Interviewer: The target is the GIY-YIG domain of UvrABC system protein C from Leptospira borgpetersenii serovar Hardjo-bovis: ISPGCYLWKSRKGEVLYIGKAKNLDKRVRNYLKENHPDIKTRALQKEIFDLDWIATGTEKEALILEATLIKKHNPRFNV

The starting binder is a nanobody, numbered sequentially along its chain: EVQLVESGGGLVQAGGSLRLSCVASGITISTRSMAWYRQPPGNERDWVATILGNLRLYADSVKGRFTVSRDNAKNTLYLQMNSLEPEDTATYYCWDQNSDIWGQGTLVTVSS

Backbone model:
Amino acid sequence: ISPGCYLWKSRKGEVLYIGKAKNLDKRVRNYLKENHPDIKTRALQKEIFDLDWIATGTEKEALILEATLIKKHNPRFNV
Amino acid sequence: EVQLVESGGGLVQAGGSLRLSCVASGITISTRSMAWYRQPPGNERDWVATILGNLRLYADSVKGRFTVSRDNAKNTLYLQMNSLEPEDTATYYCWDQNSDIWGQGTLVTVSS
């Protein structure tokens, strides 16, 4: 269990969504649940084929990394 | 058309083992986000395990006892269930997240 950032990726390798979590395992599980109530999240779920993640030492480091990665990739699902 | 067919269920005594299979057609499972769910009699469907890329995730209740895997040559998803308990009694379903398609389920009954 460690804090960090996760990147949801499409079949072709496009970065679709970037987020942070203090518990990456638990956060990832919630994205993979069927019947997620949020329509945007359900649309994302259908496009997910791969996951990258970057563990950090602290939650503050994860927050900073998340902002950096979102600016770099401008993912379609991060609005 | 995407079809998923589960098999391998049956009656087993507590402490025993079963391996469930989910044979896929219409998709190639090697890259897919797929999961096992189970529905105990009279209860809601519960998440059991997910396979995505190299990632394998498990519900706390089955962690250490169940293992999800896939055989790309046979286009088959597996759930190895060890140290079975009566509480594991349920109909087990495989799910392809990318197509949102479910199998018909296979019944596992664990007797004490």

What is the site like?

Designer: It spans target strand residues W8 and F49 to L51, helical residues including R29 and Q45 to E47, and loop residues R11, L32 to E34 and I48. The starting nanobody has no reliable placement on it. All structures and changes in binding here are computed, not measured. Each step is compared with the parent, the best design so far.

Interviewer: What does T31→D + S33→V do to the strength of the complex?

Designer: It is predicted to strengthen it, and this becomes the parent. The binder now adopts a defined pose. In CDR1, D31 forms a salt bridge with the target's R11 and rests against its F49, while V33 meets the target's I48. Both pairings make chemical sense, but their contributions can't be separated.

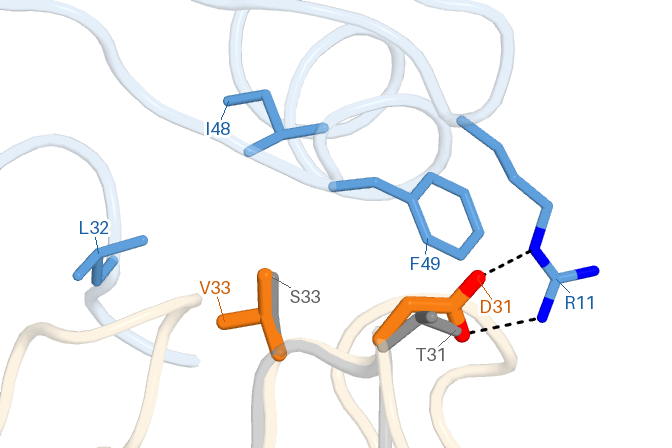
T31→D + S33→V beside target R11, I48 and F49, with old side chains gray, new ones orange and target residues blue. In every panel, a dashed line is a polar contact in that particular model; the text follows the consensus of the predictions, so the two can differ.

Interviewer: Would N98→W hurt the binder's grip?

Designer: Yes, binding is predicted to weaken. N98, in CDR3, hydrogen-bonds to the target backbone at K46 and I48 and lies against F49. Tryptophan leaves no dependable pose, perhaps because its bulky ring can't reproduce the small amide's bonds.

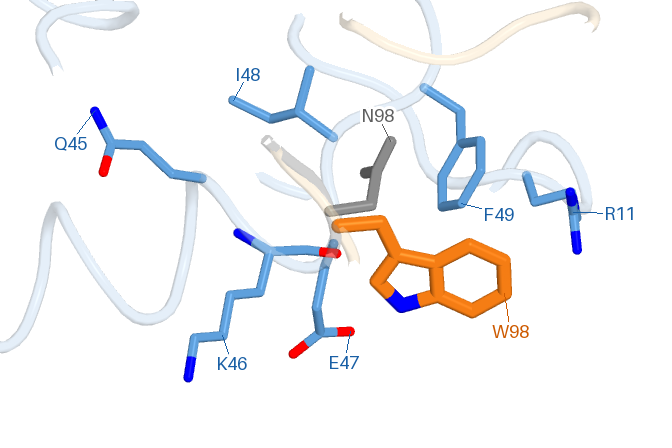
N98→W laid onto the parent's pose, near target K46, I48 and F49.

Interviewer: Can you tell me how binding shifts, if at all, with L52→P?

Designer: It shifts downward in the prediction. L52, in CDR2, nestles against the target's W8, L32 and D50. With proline the placement becomes uncertain, plausibly because it has less reach and constrains the backbone.

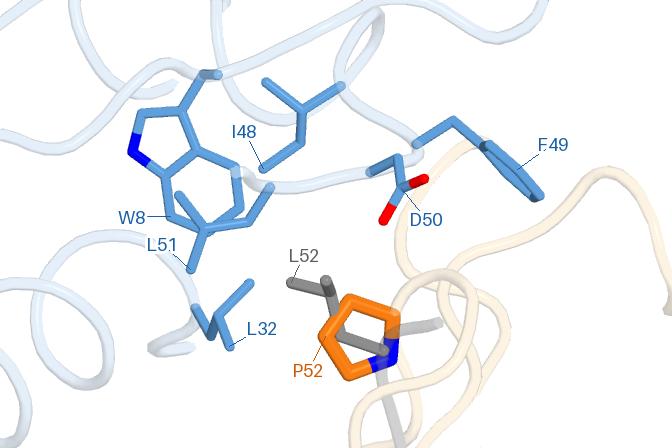
L52→P near target W8, L32 and D50.

Interviewer: What happens to affinity with D31→Q + R32→N?

Designer: Predicted affinity falls, and no clear pose remains. Replacing the binder's R32 removes a positive charge near the target's R11, which might seem helpful. But neutral glutamine at 31 gives up the salt bridge to that arginine, which may cost more.

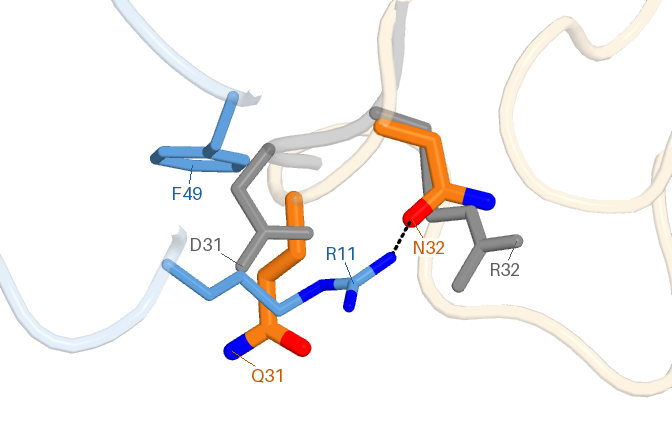
D31→Q + R32→N near target R11 and F49.

Interviewer: True or false: relative to the parent, G53→A would favor binding.

Designer: False; it is expected to disfavor binding. G53, in CDR2, only grazes the target's D50, yet adding a methyl group unsettles the pose. That faint contact doesn't explain the loss.

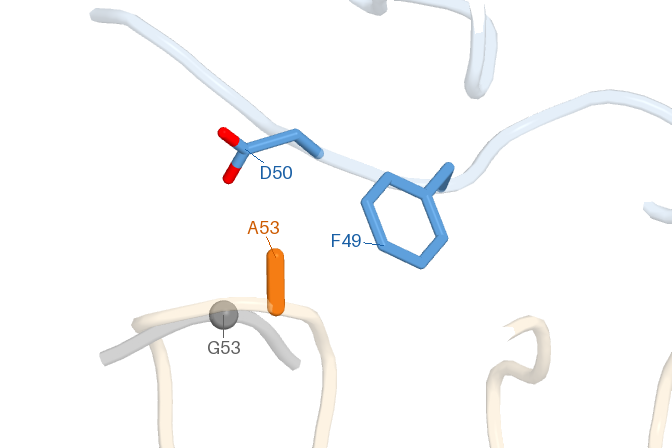
G53→A near target F49 and D50.

Interviewer: What does V33→Y + L55→V do to the complex?

Designer: The prediction is a weaker complex with no settled placement. V33 sits against the target's I48, whereas L55, in CDR2, merely brushes the target's L51. Tyrosine may be too large for valine's space, though either substitution could be responsible.

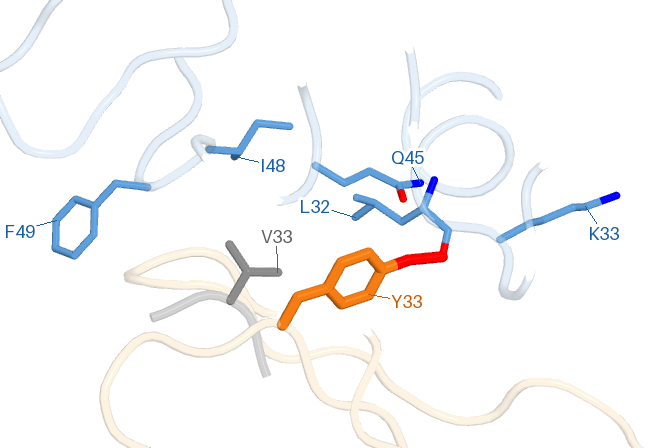
V33→Y near target L32, I48 and F49.

Interviewer: Would Q97→L + N98→V hurt the grip?

Designer: Yes, predicted binding weakens and the pose becomes unreliable. In CDR3, Q97 leans on the target's Q45 and hydrogen-bonds to its backbone, while N98 bonds to the target backbone at K46 and I48. Neither new side chain can make such bonds, but the pair doesn't show which loss matters.

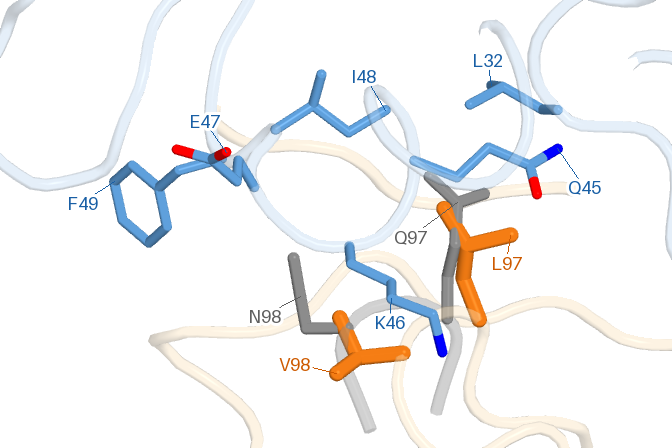
Q97→L + N98→V near target Q45, K46 and I48.

Interviewer: How does binding shift with Q97→L alone?

Designer: It shifts sharply upward in the prediction, giving a new parent. Leucine gives up glutamine's hydrogen bond but fits against the target's L32, Q45 and I48, apparently filling a largely nonpolar patch.

Elsewhere, the binder's R45 gains a salt bridge with target E34, W95 meets target K33, and N98 bonds to the backbone of target Q45. The binder's R32 no longer sits close to target R11, while D31 loses touch with target F49 and L52 with target D50. The comparison also implicates N98→V in the previous step's decline.

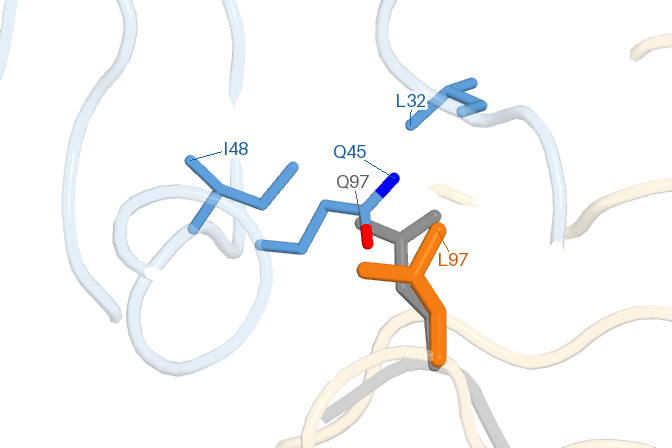
Q97→L near target L32, Q45 and I48.

Interviewer: What happens to affinity with D31→R + Y58→V?

Designer: Predicted affinity falls steeply, with no trustworthy pose. Arginine at 31 replaces the salt bridge to the target's R11 with a likely repulsion. Y58, in CDR2, bonds to the target's R29 through its own backbone, which valine could in principle still do. Charge reversal is the likelier cause, but it isn't isolated.

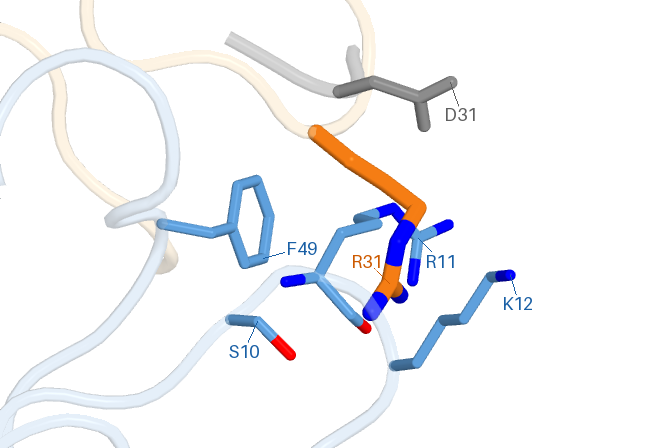
D31→R laid onto the parent's pose, near target R11, K12 and F49.

Interviewer: True or false: D31→E + G53→N would favor binding.

Designer: True, by prediction, and this becomes the parent. Glutamate keeps both the packing and the salt bridge with the target's R11. In this step's parent, G53 makes a backbone-to-backbone hydrogen bond with target F49. N53 instead rests against target F49 and D50 and hydrogen-bonds to D50. Its neighbor L52 also gains contact with target L32, F49 and D50. The added contacts cluster in CDR2, although neither substitution can take sole credit.

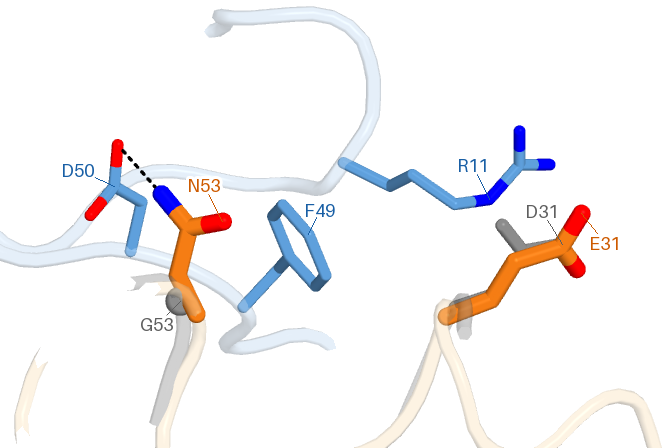
D31→E + G53→N near target R11, F49 and D50.

Interviewer: What does L97→G do to the strength of the complex?

Designer: It is predicted to weaken it greatly, leaving no defined pose. Glycine has no side chain to fill the space among the target's L32, Q45 and I48, and it may also loosen CDR3.

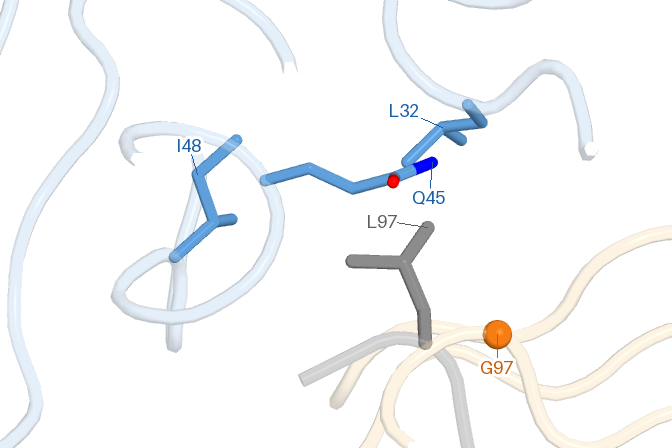
L97→G near target L32, Q45 and I48.

Interviewer: Would T50→E hurt the grip?

Designer: Yes, severely, according to the prediction. T50, in CDR2, makes only glancing contact with the target's L32, yet glutamate leaves the placement uncertain. A longer, charged side chain may be hard to bury beside that leucine.

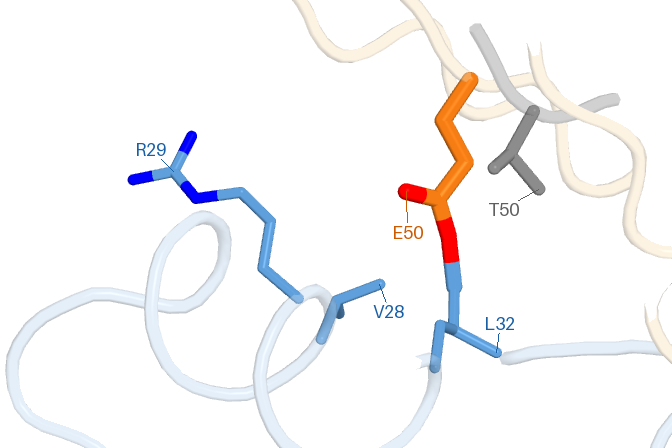
T50→E near target V28, R29 and L32.

Interviewer: How does binding shift with V33→G + L52→F?

Designer: Predicted binding drops a long way, and the binder moves. G33 gains a backbone-to-backbone hydrogen bond with target F49 but loses valine's contact with I48. F52 keeps target W8, F49 and D50, trading L32 for L51, which the binder's L55 now also presses against. Meanwhile, E31 stops packing against target R11, and framework Y37 loses its packing and hydrogen bond with target E34. The new contacts apparently don't repay those losses.

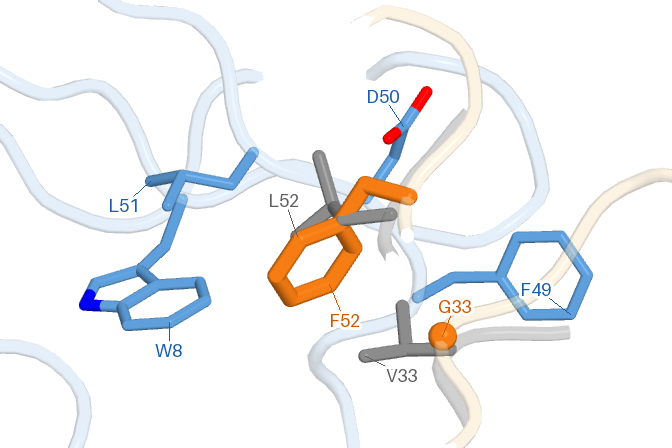
V33→G + L52→F near target W8, F49, D50 and L51, with the old binder laid onto the new pose.

Interviewer: What happens to affinity with L52→D + W95→M?

Designer: Predicted affinity falls heavily, and no convincing pose survives. Aspartate puts a negative charge where leucine contacts the target's W8, L32, F49 and acidic D50. In CDR3, methionine replaces the broad ring that W95 lays against target K33 and E34. Either could do the damage.

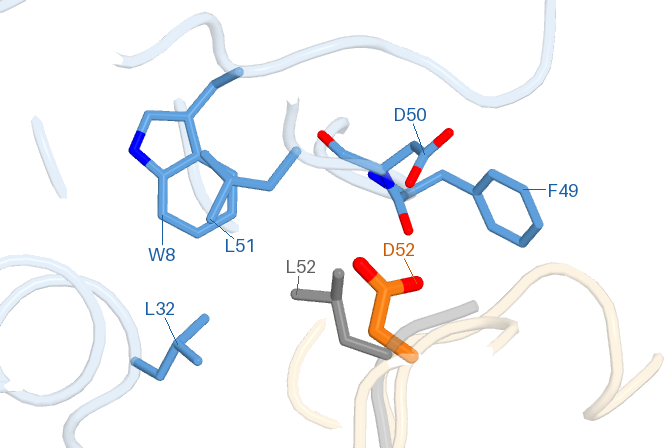
L52→D laid onto the parent's pose, near target W8, L32, F49 and D50.

Interviewer: True or false: T50→I + L97→F would favor binding.

Designer: False; it is expected to disfavor binding strongly. I50 makes fuller contact with the target's L32, and F97 retains target L32, Q45 and I48 while its backbone bonds to Q45. However, the binder's L52 loses target L32 and F49, and Y37 loses its bond to the backbone of target E34. The extra bulk may displace other parts of the interface.

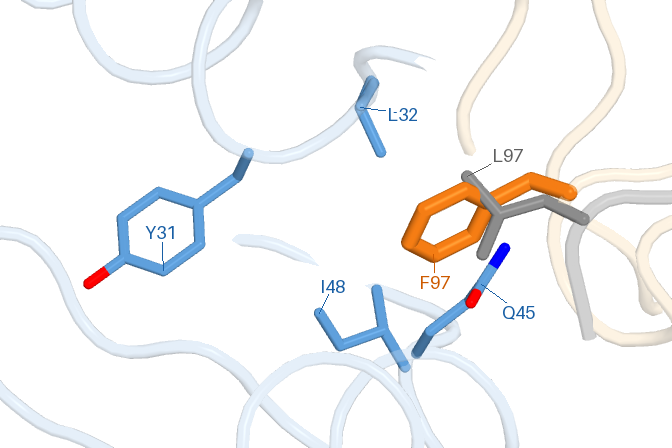
L97→F near target Y31, L32, Q45 and I48.

Interviewer: What does L97→F do by itself?

Designer: It greatly weakens the modelled complex, so the previous decline needn't involve T50→I. Phenylalanine again touches the target's L32, Q45 and I48 and adds the backbone bond to Q45. These contacts don't explain the result, though a rigid ring may fit less well than branched leucine.

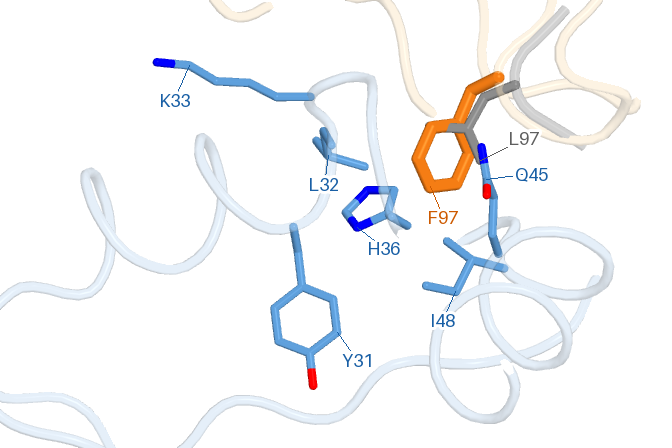
L97→F near target L32, K33, Q45 and I48.

Interviewer: Would L97→Q hurt the grip?

Designer: Yes, predicted binding weakens sharply. Restoring the original glutamine leaves this parent without a reliable pose. A polar amide seems a poor replacement for leucine among the target's L32, Q45 and I48, consistent with the large gain from the opposite substitution.

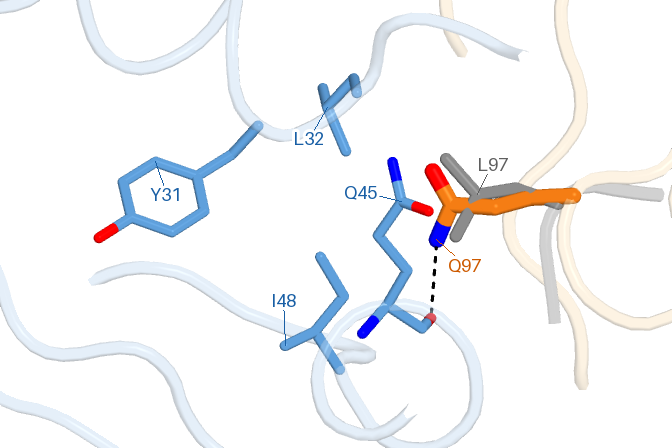
L97→Q near target L32, Q45 and I48.

Interviewer: Which design is best overall?

Designer: The one carrying T31→E + S33→V + G53→N + Q97→L. Its interface is confidently modelled, and it is predicted to bind far better than the start: EVQLVESGGGLVQAGGSLRLSCVASGITISERVMAWYRQPPGNERDWVATILNNLRLYADSVKGRFTVSRDNAKNTLYLQMNSLEPEDTATYYCWDLNSDIWGQGTLVTVSS

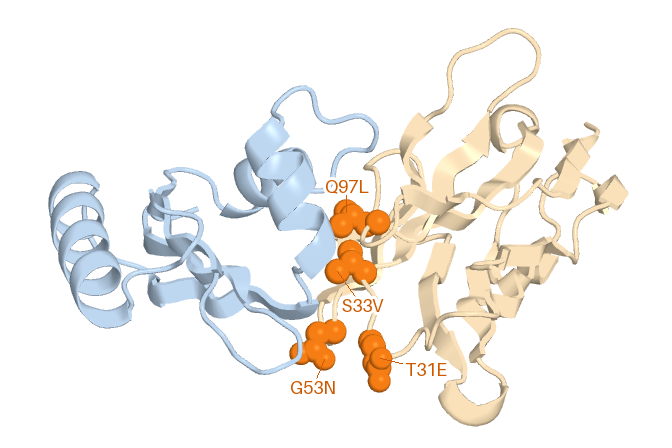
The final complex, with the target pale blue, the binder pale orange and side chains that differ from the start as orange spheres.

Interviewer: What does this target want from a binder?

Designer: The predictions favor aliphatic side chains on its nonpolar patches: leucine at 97 against target L32, Q45 and I48, valine at 33 against I48, and leucine at 52 against W8, L32, F49 and D50. Around these, they favor an acid at 31 facing target R11, asparagine at 53 bonding to target D50, and asparagine at 98 bonding to the target backbone at Q45 and I48.

The final model has further support from the binder's W95 against target K33 and E34, its Y37 and W102 against E34, and its W47, Y58 and D60 around target R29. The binder's K63 remains a like charge near that arginine.

The predictions argue against glycine, glutamine or phenylalanine at 97, tryptophan or valine at 98, proline at 52, glutamate at 50 and alanine at 53. With less certainty, because the substitutions come in pairs, they discourage losing the acid at 31, resizing V33, or putting a charge or an aromatic ring at 52. Extra contacts alone don't ensure better predicted binding.